The site on this target, a YchJ family protein from Oceanospirillales or possibly one domain of it, poses a problem of mixed chemistry. Aromatic and aliphatic side chains lie among acids, histidines and loop backbone, so a binder has to cover greasy surface while satisfying the polar groups beside it. Every structure and binding outcome here is a computed prediction, and none comes from an experiment.

Target sequence: MPSPDPTATCPCLSGQLYSRCCAPLHRGQKQAGSAEQLMRSRYSACALGLVDYLITTTQLSQRHLLDRAALSDWLSHSHWQRLEILATEAGGSDDSLGRVEFNAWYQLDGQGELLCHHESSRFIREAGNWVFVDPTVKPRAPGRNSPCPCGSGKKFKRCCADL

Starting design, an 88-residue minibinder: MKRFSSINGAAALYYYEKYVKNFPGESGLRPLAEKIAEEAADYYEISWRELFRYAERAARRLLGSDEELVRRLVYLVIFEYYSRRERQ

Backbone model:
Amino acid sequence: MPSPDPTATCPCLSGQLYSRCCAPLHRGQKQAGSAEQLMRSRYSACALGLVDYLITTTQLSQRHLLDRAALSDWLSHSHWQRLEILATEAGGSDDSLGRVEFNAWYQLDGQGELLCHHESSRFIREAGNWVFVDPTVKPRAPGRNSPCPCGSGKKFKRCCADL
Amino acid sequence: MKRFSSINGAAALYYYEKYVKNFPGESGLRPLAEKIAEEAADYYEISWRELFRYAERAARRLLGSDEELVRRLVYLVIFEYYSRRERQ
Repeated sequence: MPSPDPTATCPCLSGQLYSRCCAPLHRGQKQAGSAEQLMRSRYSACALGLVDYLITTTQLSQRHLLDRAALSDWLSHSHWQRLEILATEAGGSDDSLGRVEFNAWYQLDGQGELLCHHESSRFIREAGNWVFVDPTVKPRAPGRNSPCPCGSGKKFKRCCADL
Repeated sequence: MKRFSSINGAAALYYYEKYVKNFPGESGLRPLAEKIAEEAADYYEISWRELFRYAERAARRLLGSDEELVRRLVYLVIFEYYSRRERQ
């Protein structure tokens, strides 16, 4: 259970002090030098409840898909215990793409069961900075005559398509 | 043990674990949630908030004012939606 105390070890379990590992990235003082470094900093952000960091390190076009309140609720009730890096592909200083596969272990408030979040995360450089990309997002034109997903009862072409 | 490639999927799992996983009536809600999630998947790129609203309106239409049951169906829909995306 790491804390933002500068003398604490980093929540990402790199073995470094937080002040010398993820804190500069969380404070915007440095940018991640690799996809793995970004991934570790996002894990630390989860452990510390730093929702804005998760949003701002997500690909710009995908940020609107996220909900600050839902993420905050989830993270505030989760206690992150362990991170295991399983594989990395590219993601170095000369790369523009990267993948990091990992297990992140956590417990929910008041529960003894240790849960595993397995992820094969994709990262890209966007304006020189590493950001997370959800690979399952695919642009899909809604049926224009289909009900609008907002639940208004209007057809998509006469509701959210007019925004 | 579910796996997700996205943070929204991870949040969806959290809410499923919180409100649905140990609910004895889940099997009765599942066909409804699958249908609603399938309909939501026909739409343009949908945000968490939009999916929540869509699921909530559908659940209230089906279940009325039973707030707990509505909430359980909403989060089961959201979980099914993100699970479908992982299966592609």

Each trial alters the incumbent, the best design so far, and is compared with it. Changed residues are always the binder's, and the partners they touch are the target's.

Trial 1 changes Ala11 to Glu and Tyr14 to Trp, both in the first helix. Ala11 grazes Leu71 and Trp74, while Tyr14 lies against Asp73, Trp74, His77 and Leu108 and hydrogen bonds to His77. The result is a large predicted loss, with no reliable placement on the target. A charge beside hydrophobic residues or an oversized ring could each be responsible.

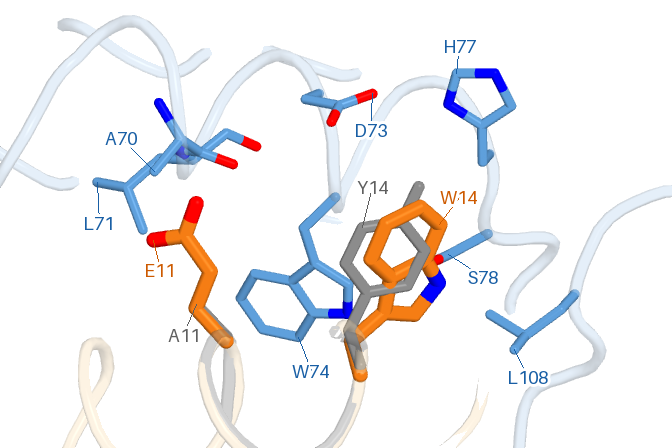
Ala11 to Glu and Tyr14 to Trp, laid onto the earlier pose near Leu71, Trp74 and His77, with old side chains gray, new ones orange and target residues blue. Dashes in these pictures mark polar contacts in a single prediction; some don't hold up in repeat predictions, and the text doesn't count them.

Trial 2 changes Phe4 to Leu in the N-terminal loop, where the ring brushes His117, His118 and Glu119. This is computed to be unfavorable. Leu4 makes a backbone hydrogen bond to His117 and the neighboring binder serines add contacts, so the interface does not explain the loss.

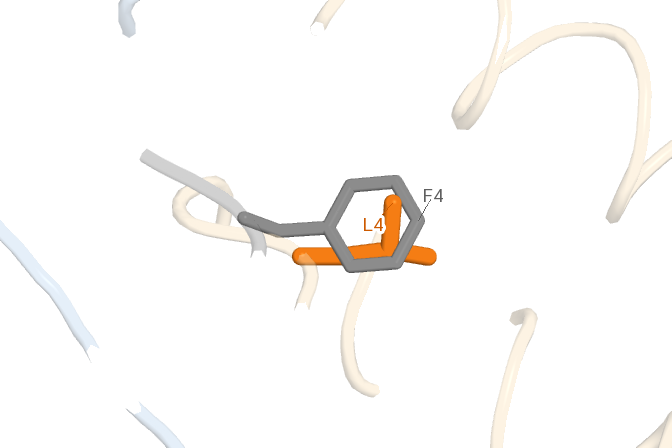
Phe4 to Leu, with no target residue near enough to draw.

Trial 3 pairs Tyr44 to Pro with Trp48 to Leu. Tyr44, in a loop, rests on Pro142. Trp48, in the third helix, covers Asp67 and Ala70 and shares a backbone hydrogen bond with Leu65. The variant is a far poorer predicted binder. Leu48 keeps that bond but loses Ala70, and Pro44 meets Ala141. The smaller side chain may leave a gap, or proline may strain the loop.

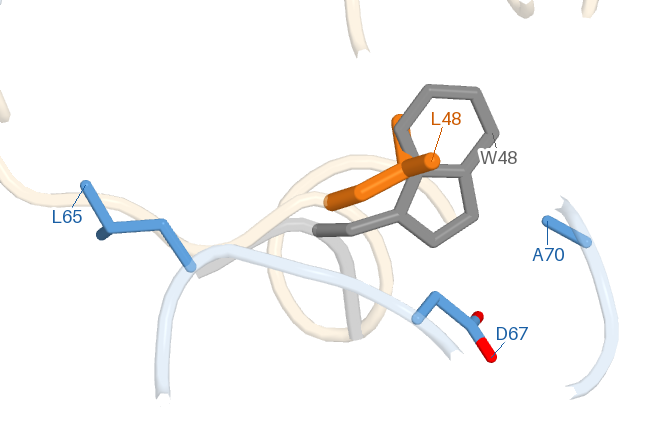
Trp48 to Leu beside Leu65, Asp67 and Ala70.

In trial 4 the change is Tyr54 to Leu, at a third-helix position touching Pro149. It is predicted to be harmless but brings no gain. Leu54 reaches Pro149 and Cys160, and the binder's Glu50 picks up a salt bridge with Arg144. Extra contacts with the target's C-terminal region seem to count for little.

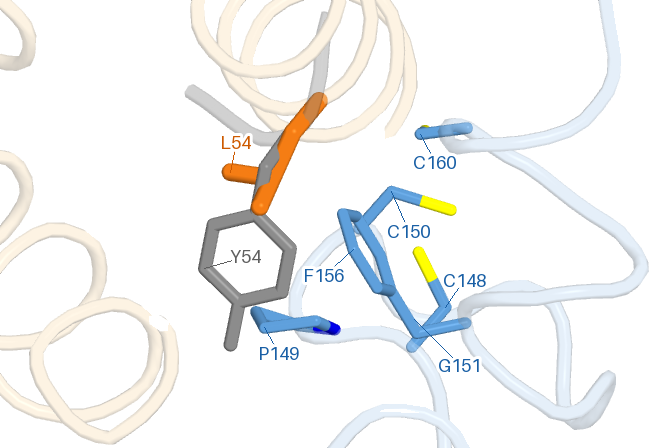
Tyr54 to Leu near Pro149, Phe156 and Cys160.

Trial 5 changes Lys18 to Glu in the first helix, where the lysine only just reaches Asp73. The predicted effect is strongly negative. No dependable pose emerges, plausibly because the new carboxylate repels Asp73. Even a marginal contact can be sensitive to charge.

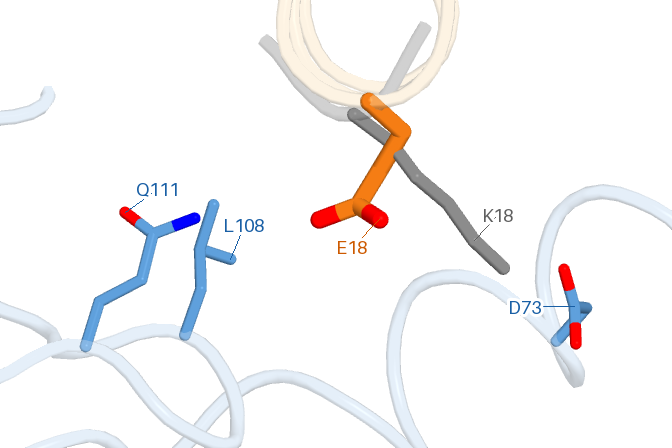
Lys18 to Glu with Asp73, Leu108 and Gln111.

Trial 6 changes Ala11 to Val, replacing the methyl group that skims Leu71 and Trp74. This is predicted to be helpful, and the variant becomes the incumbent. Val11 sits against Ala70 and Trp74, although the binder's Ile7 loses Leu54. A modestly larger nonpolar group probably fills space that alanine leaves empty.

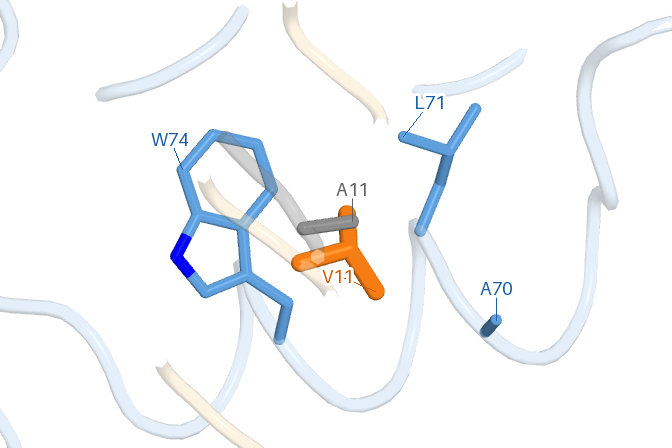
Ala11 to Val among Ala70, Leu71 and Trp74.

Trial 7 combines Tyr14 to Arg with Tyr44 to Met. In the incumbent, Tyr14 keeps its packing and hydrogen bonds to both Asp73 and His77, while Tyr44 leans on Phe156. The pair is computed to be highly unfavorable. Arg14 retains Trp74 and bonds to Ser78 but gives up Asp73, His77 and Leu108, and Met44 meets Lys138. Losing the ring's broad contact is a likely cause, though the changes are not separated.

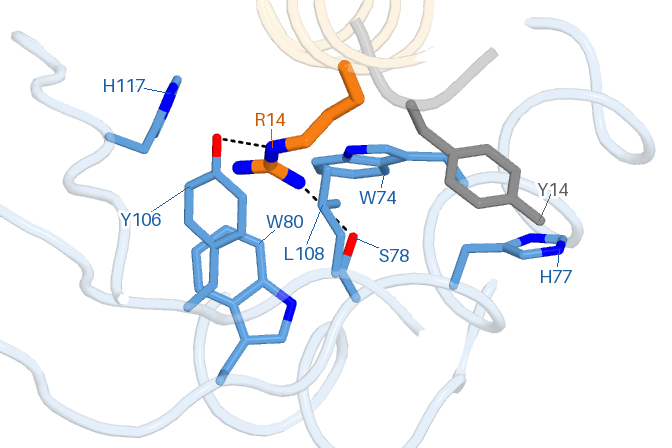
Tyr14 to Arg near Trp74, His77, Ser78 and Leu108.

Trial 8 changes Ser5 to Arg, a loop position in light contact with His118, Glu119 and the stretch from Asp134 to Thr136. The predicted effect is neutral. Arg5 lies along Glu119, Pro135 and Thr136, where the cost of ordering a long, flexible side chain may offset the added contact.

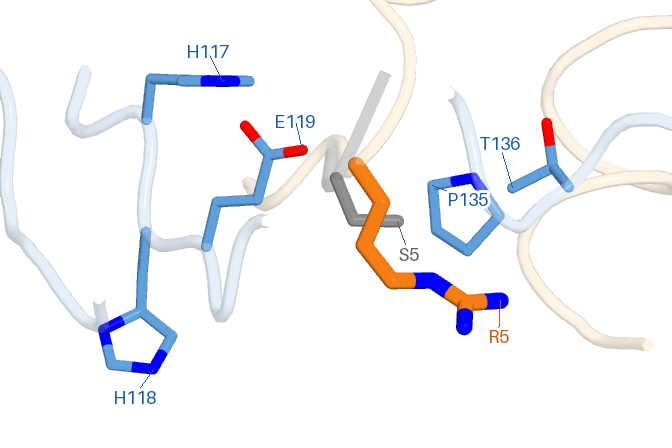
Ser5 to Arg beside Glu119, Pro135 and Thr136.

Trial 9 changes Ala10 to Gln and Tyr44 to Gln. Ala10, in the first helix, touches Trp74, and Tyr44 touches Phe156. Together they give a predicted gain and join Val11 in the new incumbent. Gln10 keeps Trp74 and extends to hydrogen bond with His117 and Glu119, while Gln44 rests on Lys138. Glutamine's methylenes and amide seem suited to a spot where aromatic surface meets a polar strand, but either change could supply the benefit.

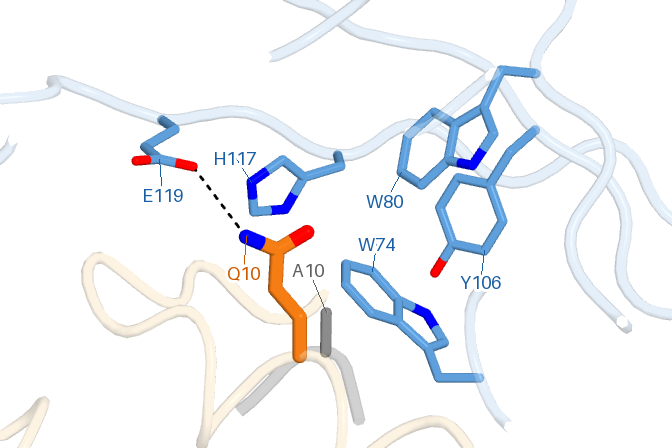
Ala10 to Gln with Trp74, His117 and Glu119.

Trial 10 brings Met1 to Tyr, Arg3 to His, Asn8 to Trp and Tyr14 to Trp. Met1 has no lasting partner, Arg3 touches His118, Asn8 hydrogen bonds to the Leu65 backbone, and Tyr14 spans Asp73, Trp74, His77 and Leu108. The set is predicted to be very harmful, and the binder finds no convincing position. Two new indoles may crowd the first helix's binding face, with the Asn8 amide gone as well.

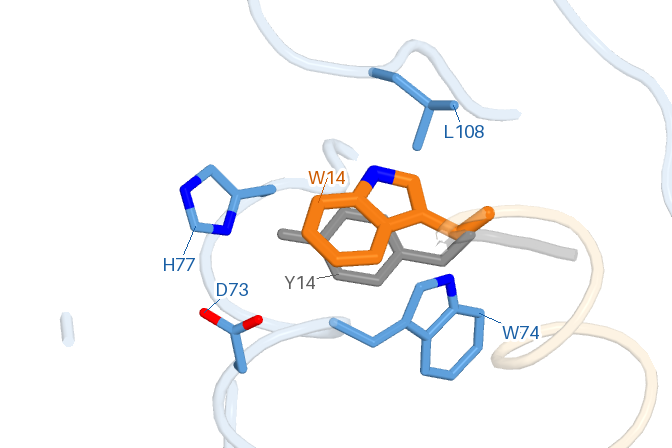
Tyr14 to Trp near Asp73, Trp74, His77 and Leu108.

Trial 11 makes the changes Lys2 to Ala, Ile7 to Val, Tyr14 to Phe and Glu45 to Lys. Lys2 is free of the target, and Ile7, in the first helix, contacts Leu54, Leu66, Leu71 and Trp74. Tyr14 holds its usual site, and the loop residue Glu45 skims His64, Leu65 and Val137 through Arg140. Predicted binding is essentially unchanged. Ala2 stays free, Val7 keeps only Leu66, and Lys45 touches Val137. Phe14 preserves the packing without the hydrogen bonds, suggesting that the ring matters more than the hydroxyl.

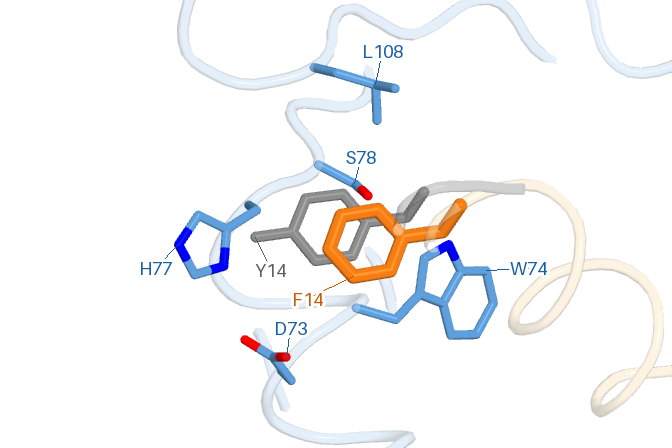
Tyr14 to Phe against Asp73, Trp74, His77 and Leu108.

Trial 12 couples Tyr14 to Lys with Glu45 to Gln, replacing the ring beside Asp73 and Trp74 and the loosely engaged acid near Val137. A large predicted loss follows. Lys14 forms a salt bridge with Asp73 and touches Trp74 and His77 but misses Leu108, while Gln45 meets Val137. The pose shifts, and the binder's Ile7 leaves Leu54 and Trp74. An ion pair appears to be a poor substitute for aromatic packing.

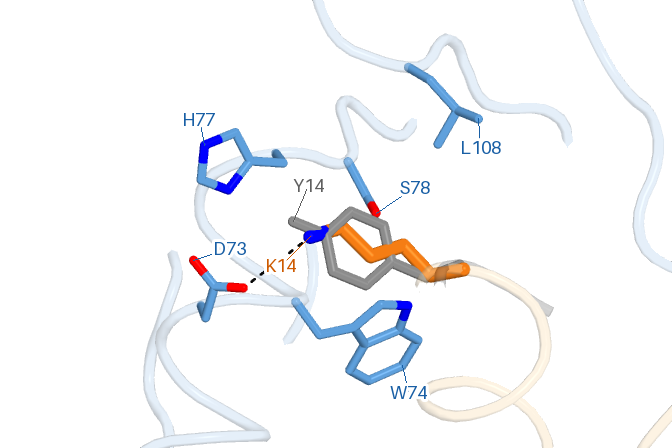
Tyr14 to Lys beside Asp73, Trp74 and His77.

Trial 13 changes Tyr14 to Asn and Gln44 to Leu, removing the same ring and the glutamine that rests on Lys138. This is a much poorer predicted binder. Asn14 bonds to Asp73 and touches Trp74 but falls short of His77 and Leu108, and Leu44 hardly meets the target. Again the missing ring is a plausible cause, though it is not tested alone.

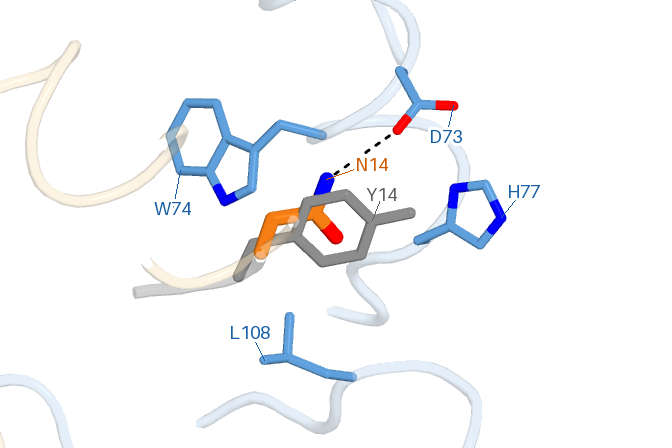
Tyr14 to Asn near Asp73 and Trp74.

Trial 14 changes Glu38 to Asp in the second helix, at a position with no persistent target contact. The computed effect is negligible. Asp38 also makes none, so a shorter acid probably leaves the interface undisturbed.

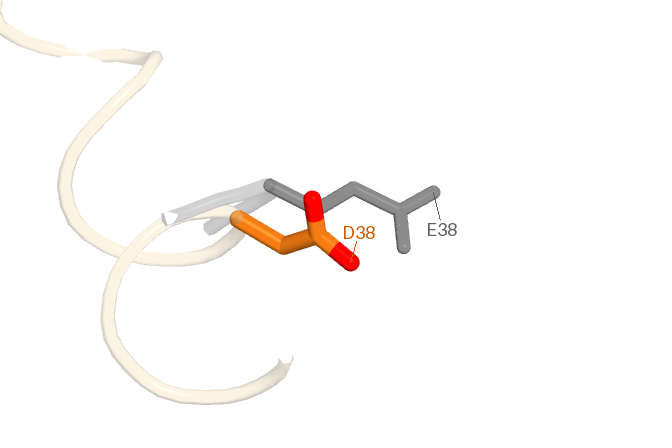
Glu38 to Asp, too far from the target for any of its residues to be drawn.

Trial 15 changes Lys18 to Arg, where the lysine sits at the edge of contact with Asp73. It is predicted to be harmless, with no advantage. Arg18 forms a salt bridge with Asp73. Taken with trial 5, this suggests that avoiding repulsion matters more here than completing an ion pair.

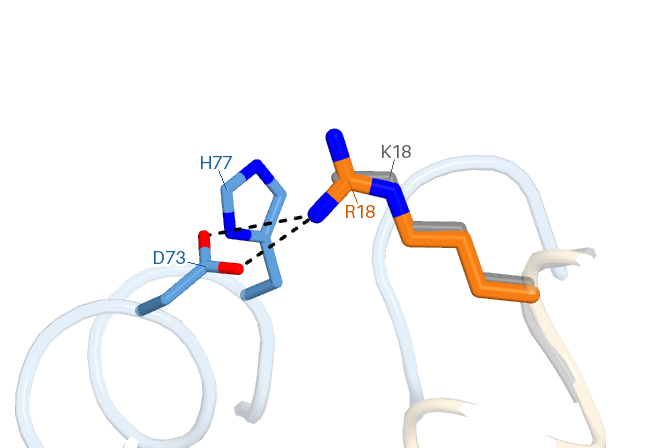
Lys18 to Arg with Asp73 and His77.

Trial 16 changes Lys21 to Ser, at a loop position that forms a salt bridge with Glu113. The variant is an equally good predicted binder, and the incumbent stays. Ser21 has no regular partner, so the bridge seems dispensable, perhaps because water competes well for both charges.

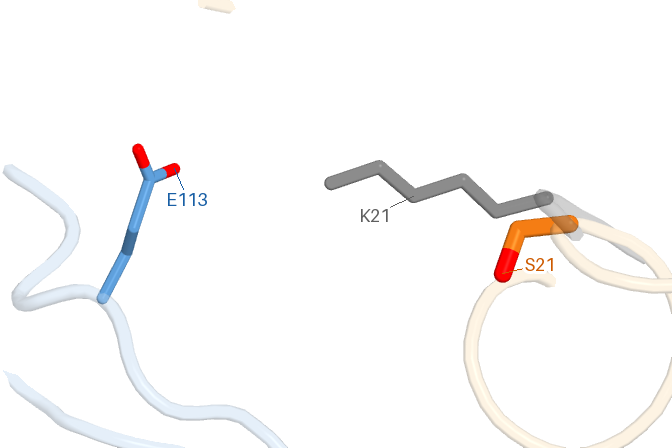
Lys21 to Ser near Glu113.

Trial 17 combines Gln10 to Arg, Leu13 to Tyr, Gln44 to Tyr and Gln88 to Arg. Gln10 touches Trp74 and bonds to His117 and Glu119, and Leu13 grazes Tyr106. Gln44 rests on Lys138, which Gln88 brushes. The predicted effect is negative. Arg10 keeps its partners and forms a salt bridge with Glu119, but Tyr13 and Arg88 lose contact and Tyr44 only skims Arg140 and Pro142. The pose shifts, moving the binder's Ile7 from Leu54 and Trp74 toward Phe132. Added bulk may displace the helix, though no single change can be blamed.

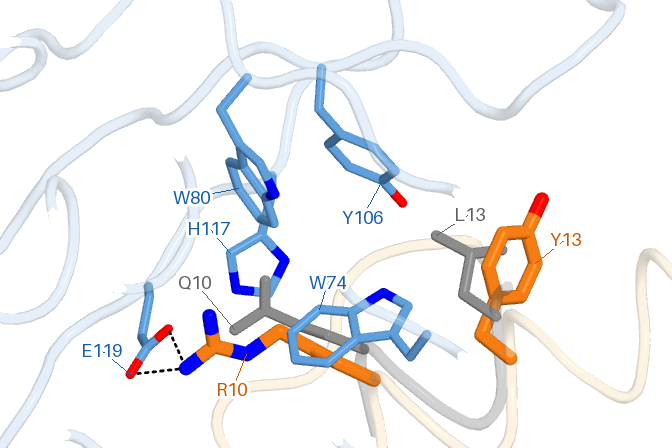
Gln10 to Arg and Leu13 to Tyr near Trp74, Tyr106, His117 and Glu119.

Trial 18 brings Arg3 to Ser, Ile7 to Thr, Glu45 to Asn and Arg85 to Leu. Arg3 touches His118, Ile7 contacts Leu54, Leu66, Leu71 and Trp74, and Glu45 hovers near Val137 and Lys138. Arg85, in the fourth helix, forms a salt bridge with Asp134, bonds to Thr136 and lies on Val137. The combination is computed to be favorable and becomes the incumbent. Ser3 and Asn45 hydrogen bond to the backbones of His118 and Lys138 respectively, and Asn45 also packs against Val137. Thr7 keeps only Leu66, and Leu85 only Thr136. Short polar side chains reaching backbone may outweigh the lost contacts, but the credit belongs to the set.

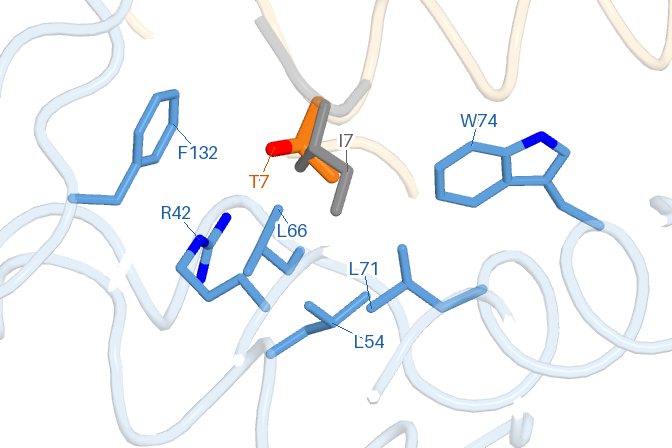
Ile7 to Thr among Leu54, Leu66, Leu71 and Trp74.

This design is the best overall and a far better predicted binder than the start, with a confidently modelled interface. It carries Ser3, Thr7, Gln10, Val11, Gln44, Asn45 and Leu85.

Final sequence: MKSFSSTNGQVALYYYEKYVKNFPGESGLRPLAEKIAEEAADYQNISWRELFRYAERAARRLLGSDEELVRRLVYLVIFEYYSRLERQ

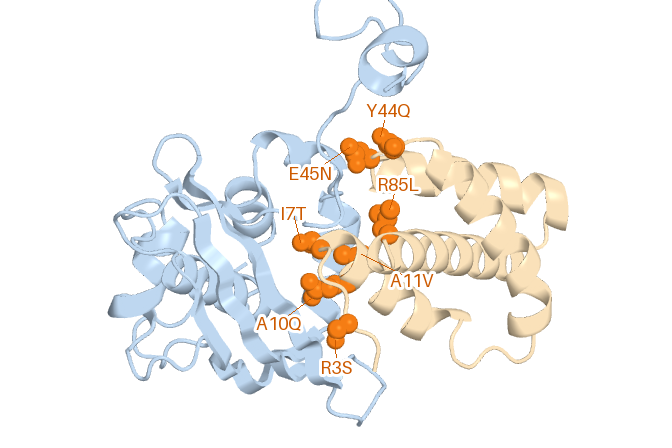
The whole final complex, with the target pale blue, the binder pale orange and side chains that differ from the start as orange spheres.

The predictions favor a binder whose first helix fits closely against the target's Ala70, Asp73, Trp74 and His77. On the binder, they favor a small branched hydrophobe at position 11 and a Tyr or Phe ring at 14 that also reaches the target's Leu108. Position 18 accepts Lys or Arg. Gln10 links the target's Trp74 to His117, and the binder's Asn8 and Trp48 hold the target's Leu65 backbone. Short polar residues at binder positions 3 and 45 also reach target backbone, although their benefit appears only in combination.

The clearest thing to avoid is an acid at binder position 18, near the target's Asp73. Variants with Trp, Arg, Lys or Asn at 14, Glu at 11 or Leu at 48 all show large predicted losses, though always alongside other changes. Leu in place of the binder's Phe4 is also computed to be unfavorable. Added salt bridges bring no predicted gain in these trials, so the predictions favor a close fit around the target's Trp74 over more ion pairs.